Engineer: A loop leucine, with aromatic rings from the starting nanobody resting against it, marks this site on the 29-kDa galactose-binding lectin from Lumbricus terrestris.

The target sequence is: MKPKFFYIKSELNGKVLDIEGQNPAPGSKIITWDQKKGPTAVNQLWYTDQQGVIRSKLNDFAIDASHEQIETQPFDPNNPKRAWIVSGNTIAQLSDRDIVLDIIKSDKEAGAHICAWKQHGGPNQKFIIESE

The starting nanobody is: QVQLVESGGGLVQAGASLRLSCAASGSIDSVELIYVGWYRQAPGKQRELVAAITIENGKANYADSVKGRFTISRDRAKNMVYLQMNSLKPEDTAVYYCNFGYIDDDEFKRSWGQGTQVTVSS

The predicted pose of the binder on its target:
């Protein structure tokens, strides 16, 4: 059975998590961008694996928060910075649910940068899961 | 579907060069390519991306471990993708897989070849 794909839409700016440039290489930036529809949206589509970890439809990579700006990297079960899950209206680190994805400086523009930050409940840390 | 067949692997000494080829066939002329690339998998390790060309902008991207030694290229007319591997090290020993990401019939799909073995002896 194929996984169910979804967008991760920011409550702050209505934009979705996007792998910049549709780049399948490790270290590709994940930014907010205007939502696309159709098959070219593959770099904005995600699914959860059997452990609930978010993976990209583009290449099965995980979200990595080793740097200030999040990026795609191969999933590594021994690296907690690569295990992110849907947790209510946040995207939380599997190993520490108080650490969530955060739109840096609450930037409402396309191309906004995203980091991992301590949960504070602001709209820049709130996301809606929208089915494809 | 797009079918991929790799060739050009073999056993070489450290410092040698090899050129891998990936021939695409099947529906290759009717799909919209998103990326083309090479992965490798060493024994006991996860499959890792080695090099890819993103079709939208034509840019080549490389794993850090191969930058400056490996070059990806494509021949669009022949539906071929190549990996030129120079200054090979024992650490490059792996099965190398060609991988294309593409849109076919309004659906994103990925195709993999069966792989070609590269073995670099010290």
């Amino acid at each position: 059975m194929k996984p169910k794909f979804f967008y991760i839409k920011s409550e702050l700016n209505g934009k979705v998590l996007d792998i910049e440039g549709q780049n399948p290489a490790p270290g590709s930036k994940i930014i907010t961008w205007d939502q696309k529809k159709g098959p070219t949206a593959v770099n904005q589509l995600w699914y959860t694996d059997q452990q609930g970890v978010i993976r990209s439809k583009l290449n099965d990579f995980a979200i990595d928060a080793s740097h200030e700006q999040i990026e795609t990297q191969p999933f590594d079960p021994n690296n907690p910075k690569r295990a992110w899950i849907v947790s209510g209206n946040t995207i939380a680190q599997l190993s520490d649910r108080d650490i969530v994805l955060d739109i840096i400086k609450s930037d409402k523009e396309a191309g906004a940068h995203i980091c991992a930050w301590k949960q504070h409940g602001g709209p820049n840390q709130k996301f809606i899961i929208e089915s494809e | 579907q797009v079918q991929l067949v790799e060739s050009g692997g073999g056993l070489v000494q450290a410092g040698a060069s090899l050129r891998l080829s990936c021939a695409a066939s099947g529906s290759i002329d009717s799909v919209e390519l998103i990326y083309v690339g090479w992965y490798r998998q060493a024994p006991g390790k996860q499959r890792e991306l080695v090099a890819a060309i993103t079709i939208e902008n034509g840019k080549a991207n490389y794993a850090d471990s191969v930058k400056g030694r490996f070059t990806i290229s494509r021949d669009r007319a022949k539906n071929m993708v190549y990996l030129q591997m120079n200054s090979l090290k024992p650490e490059d020993t792996a099965v190398y897989y060609c991988n294309f990401g593409y849109i076919d019939d309004d659906e994103f799909k990925r195709s993999w070849g069966q792989g070609t073995q590269v073995t670099v002896s010290s």

Analyst: Computation supplies every structure here, and every verdict on whether a mutation helps, hurts or leaves binding alone; nothing is measured. Numbering runs sequentially along each chain, without an antibody scheme, which makes that leucine the target's L58. Each design is compared with the parent sequence, meaning the best one so far.

Engineer: The first design combines E56R in the binder's CDR2 with D106E in CDR3. What happens?

Analyst: E56 only grazes the target's G21 and Q22, and D106 does the same at its P39. The pair is predicted to improve binding, so both mutations join the parent sequence. E106 still just brushes P39, R56 sits near the like charge of target K36, and the binder's L49 loses contact with target A25. These contacts don't explain the gain, and neither mutation can be credited alone.

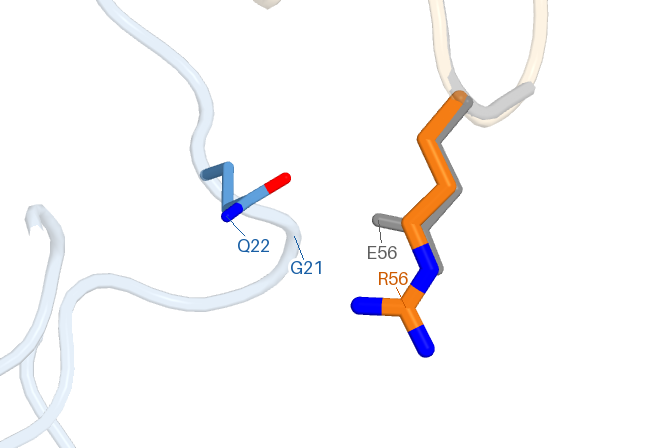
The binder's E56R beside target G21 and Q22, with the old side chain in gray, the new one in orange and target residues in blue. The close-ups each come from a single predicted structure, whose polar contacts are dashed; the text goes by what most predictions agree on, which may be fewer bonds.

Engineer: F108, in CDR3, lies against the target's V42 and L58. How does F108L fare?

Analyst: It scores far below the parent sequence. The nanobody can no longer be placed reliably, so there are no new contacts to read. Leucine is also hydrophobic, which suggests that this patch needs the size or flat face of the ring.

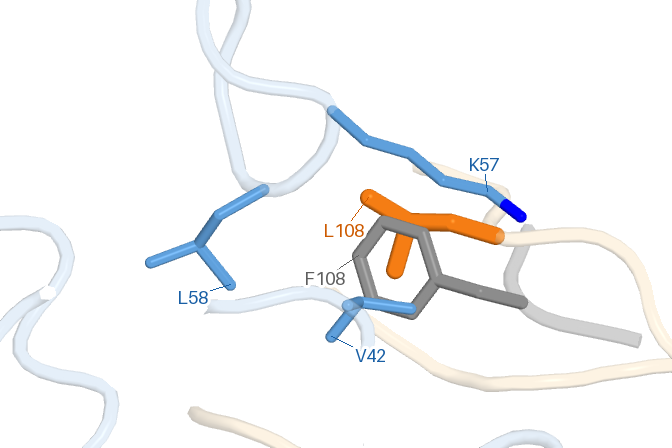
The binder's F108L with target V42, K57 and L58.

Engineer: In the same loop, I103 rests on the target's P39 and T40. What about I103E?

Analyst: That design is predicted to bind much worse. The glutamate still lies on P39 but trades packing against T40 for a hydrogen bond to its backbone. That bond probably fails to repay the cost of drawing a carboxylate partly out of water.

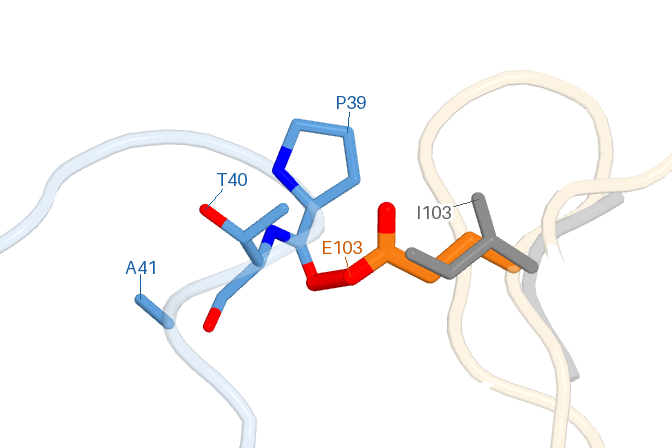
The binder's I103E with target P39, T40 and A41.

Engineer: T54, in CDR2, skims the target loop from G21 to P24. What does T54K do?

Analyst: It is predicted to impair binding severely. The lysine hydrogen-bonds to the backbone of target G21 and lies along N23 and P24. Elsewhere, binder I34 comes off target Q22, and binder R56 is no longer near target K36. The local contacts look favorable and don't account for so large a drop, though a long, charged side chain may be costly to accommodate here.

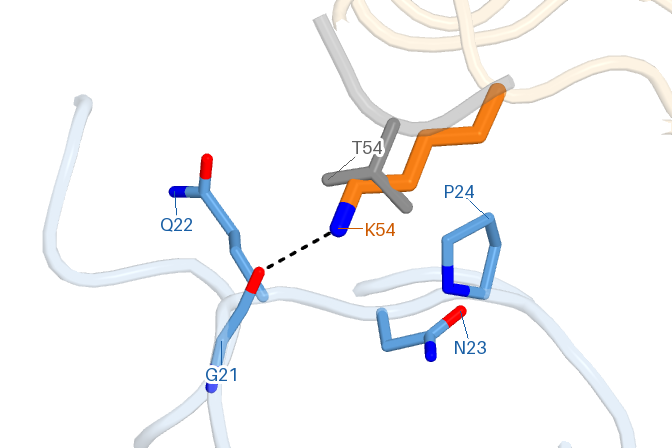
The binder's T54K with target G21, Q22, N23 and P24.

Engineer: Suppose T54S, beside that target loop, is paired with F108L, replacing the ring on target V42 and L58.

Analyst: The combination scores below the parent sequence. S54 hydrogen-bonds to the backbone of target G21 and contacts G21 and N23, while L108 keeps only V42. The whole nanobody shifts: its L49 and A52 meet target A25 and P24 respectively, and its K59 backbone bonds to N23. Meanwhile its Y35 loses both packing and hydrogen bonding with L58, and its N61 loses a bond to N23. The penalty is milder than with F108L alone, perhaps because serine permits another way of sitting on the target.

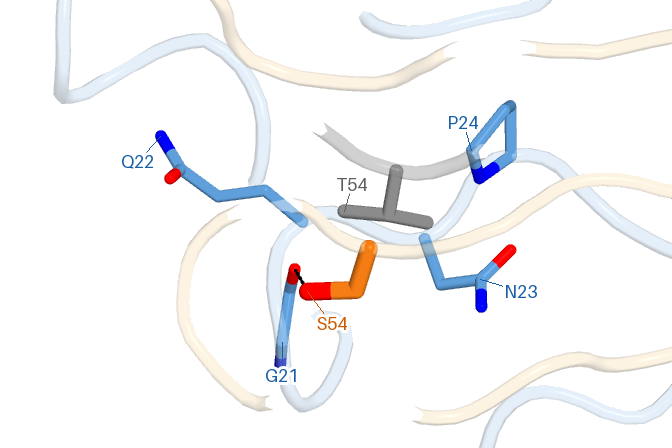
The binder's T54S with target G21, Q22, N23 and P24.

Engineer: Y35, in CDR1, touches target P24 and L58 and hydrogen-bonds to the L58 backbone. Where does Y35M land?

Analyst: Far below the parent sequence, and without a dependable binding geometry. Tyrosine spans two target loops with a rigid ring and a hydroxyl. Methionine has neither feature, so it probably cannot hold that bridge.

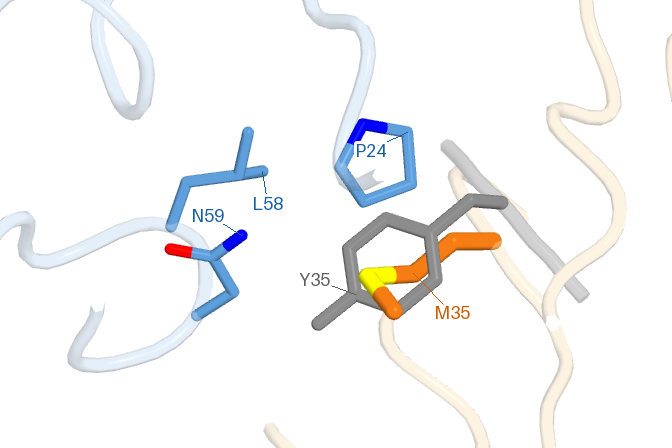
The binder's Y35M with target P24, L58 and N59.

Engineer: Take I103A with R110P, both in CDR3. What do the original residues do, and what follows?

Analyst: I103 covers target P39 and T40, while R110 leans on target N59 and forms a salt bridge with D60. The design is predicted to bind far worse. A103 reaches only P39 and P110 makes no lasting contact, although binder T54 gains packing against target N23. Lost nonpolar surface, the missing salt bridge and proline's restricted backbone could each contribute, and this design cannot separate them.

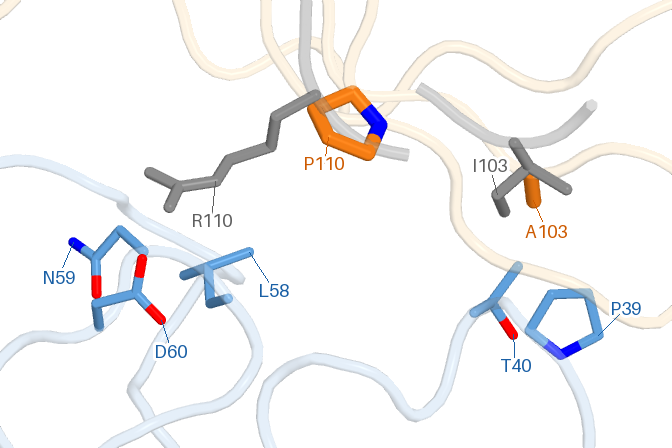
The binder's I103A and R110P with target P39, T40, L58, N59 and D60.

Engineer: How about a charge reversal in CDR3, E107K?

Analyst: In the parent sequence, E107 makes only glancing contact with target P39. The reversal is predicted to impair binding greatly. K107 brushes P39 in the same way, and binder L49 regains target A25, so the contacts reveal little. However, E107 forms a salt bridge with target K2 in the starting model, which hints that this region prefers a negative partner.

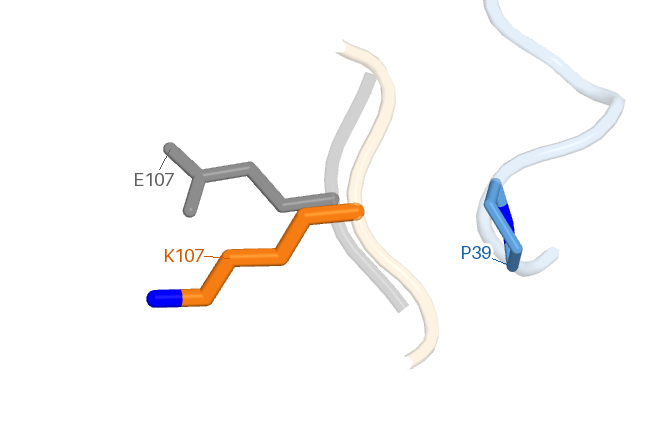
The binder's E107K with target P39.

Engineer: In CDR2, T54 lightly touches target G21 through P24, and A60 has no consistent partner. What comes of T54I plus A60T?

Analyst: Together they are predicted to bind worse than the parent sequence. I54 settles on target N23 and P24, T60 remains unengaged, and binder R56 now meets target G21 and is clear of K36. Nothing there plainly explains the loss, and either mutation could be responsible.

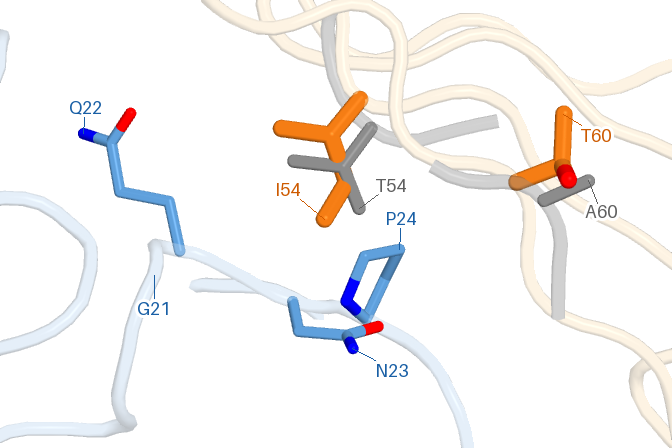
The binder's T54I and A60T with target G21, Q22, N23 and P24.

Engineer: And I103M with E107S? The isoleucine sits on target P39 and T40, and the glutamate just reaches P39.

Analyst: This design scores far below the parent sequence, and its position on the target is uncertain. Flexible methionine may fit less well than branched isoleucine, and serine removes a negative charge, but their shares of the loss are unknown.

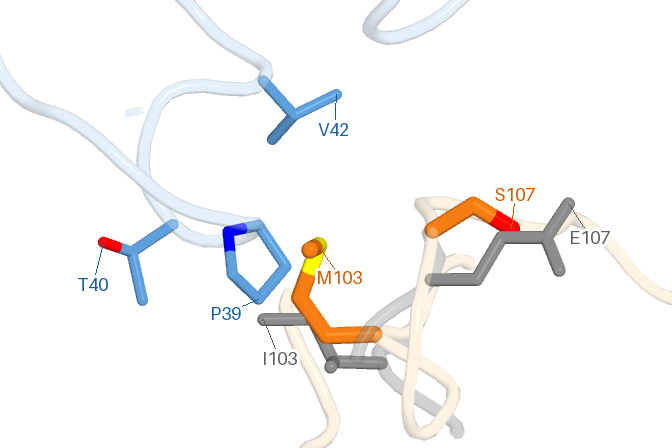
The binder's I103M and E107S, overlaid on the parent sequence's pose, with target P39, T40 and V42.

Engineer: What if I103Y puts a ring at the contact with target P39 and T40, while F108H changes the ring on V42 and L58?

Analyst: The result is predicted to bind much worse, with no trustworthy model of the complex. Tyrosine may be too bulky for its spot, or histidine too small and polar for a valine and leucine surface, or both.

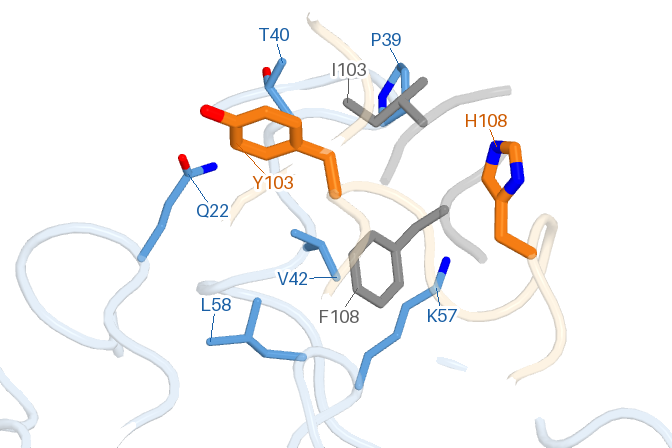
The binder's I103Y and F108H, overlaid on the parent sequence's pose, with target Q22, P39, T40, V42, K57 and L58.

Engineer: Staying with the phenylalanine on target V42 and L58, how does F108M do by itself?

Analyst: It too is predicted to impair binding heavily. M108 contacts target V42 and K57 but misses L58. The binder's I34, L49 and T54 pick up target V42, A25 and Q22 respectively. Against that, its Y35 loses the hydrogen bond to L58, its N61 leaves A25, and its I103 leaves T40. A reasonable inference is that phenylalanine helps keep the surrounding interface aligned as well as covering its own patch.

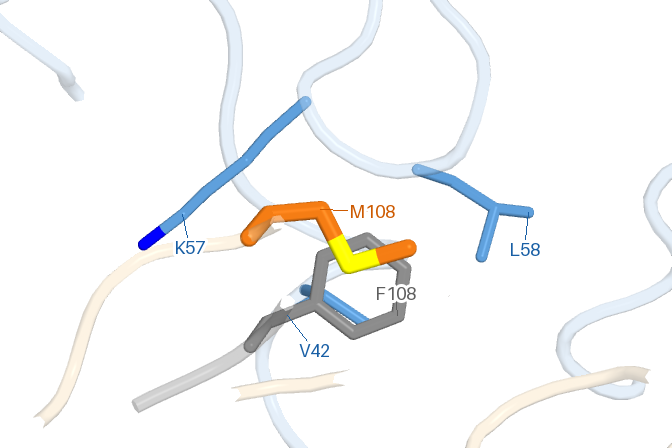
The binder's F108M with target V42, K57 and L58.

Engineer: I34, in CDR1, rests against target Q22. What is the prediction for I34T?

Analyst: It scores far below the parent sequence and yields no reliable placement. Threonine keeps the branched shape but is smaller and polar. The isoleucine's nonpolar bulk may matter either against the target or in supporting the binder's own loops.

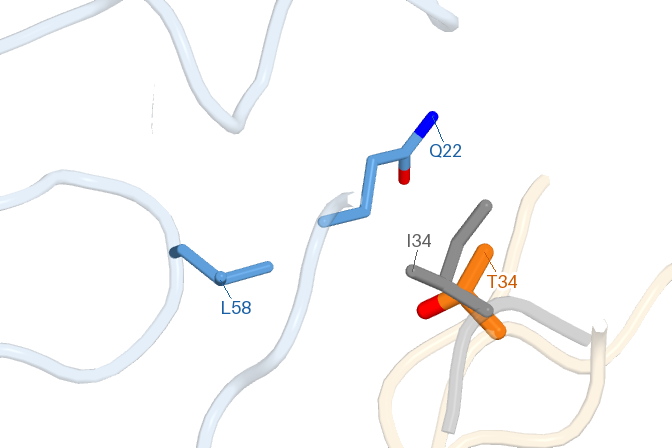
The binder's I34T with target Q22 and L58.

Engineer: A52, in CDR2, hardly reaches target P24. What does A52V give?

Analyst: It is predicted to bind better, and it becomes the parent sequence. V52 sits against target P24 and A25, although binder I34 loses its contact with target Q22 and binder N61 its hydrogen bond to N23. Valine's extra methyl groups probably fill a small gap over the nonpolar proline and alanine, outweighing those losses.

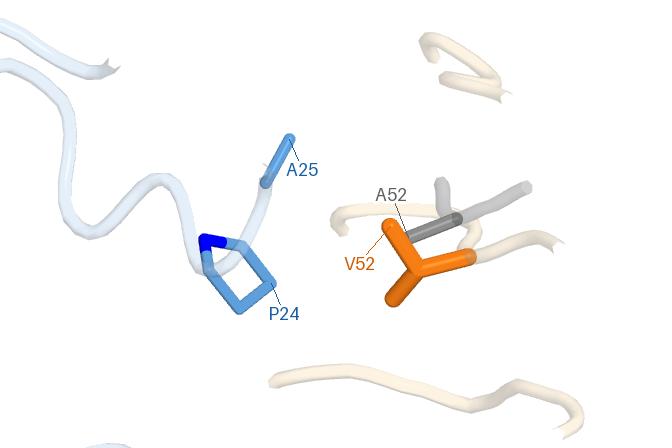
The binder's A52V with target P24 and A25.

Engineer: Now V52 lies on target P24 and A25, and F108 on target V42, K57 and L58. What about V52I with F108N?

Analyst: That pair is predicted to impair binding sharply, so it is not kept. No convincing bound arrangement emerges. A small, polar asparagine would be expected to suit the phenylalanine's patch poorly, in line with the other replacements there, but isoleucine might also crowd position 52. Neither effect is isolated.

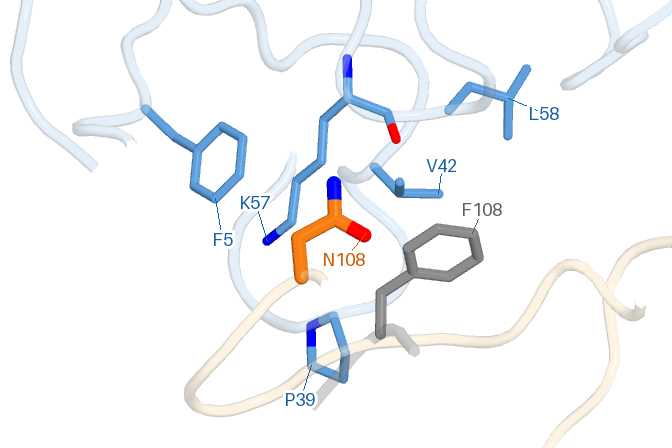
The binder's F108N, overlaid on the parent sequence's pose, with target F5, P39, V42, K57 and L58.

Engineer: Which design comes out best overall?

Analyst: The one carrying A52V, E56R and D106E. It scores far above the starting nanobody, and its interface is modelled with confidence.

Its sequence is: QVQLVESGGGLVQAGASLRLSCAASGSIDSVELIYVGWYRQAPGKQRELVAVITIRNGKANYADSVKGRFTISRDRAKNMVYLQMNSLKPEDTAVYYCNFGYIDDEEFKRSWGQGTQVTVSS

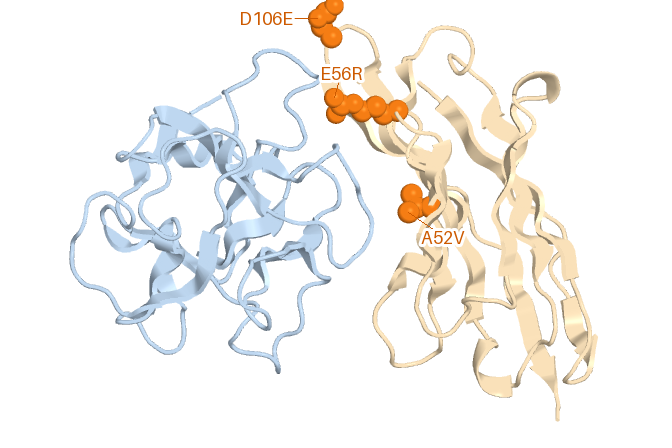
The whole final complex, with the target in pale blue, the binder in pale orange and side chains that differ from the start as orange spheres.

Engineer: So what does this target want from a binder?

Analyst: The predictions favor aromatic side chains around target L58. Binder Y35 bridges it to target P24 and bonds to its backbone, while binder F108 covers it along with target V42 and K57. Around these, they favor branched nonpolar residues: binder I103 on target P39 and T40, and binder V52 on target P24 and A25. The binder's L49, T54 and N61 complete that side, meeting target P26, P24 and A25 respectively. Isoleucine is also preferred to threonine at binder position 34, although its direct contact is absent from the final model.

For charge, the predictions favor keeping binder E107 opposite target K2 and binder R110 opposite target D60, though R110 is never changed alone. Binder R56 and E106 are supported only as a pair. The predictions argue against replacing either aromatic residue, putting glutamate at binder position 103, or putting lysine at 54 or 107. A new hydrogen bond does not by itself improve predicted binding here; what they favor is a snug nonpolar fit that leaves the aromatic contacts in place.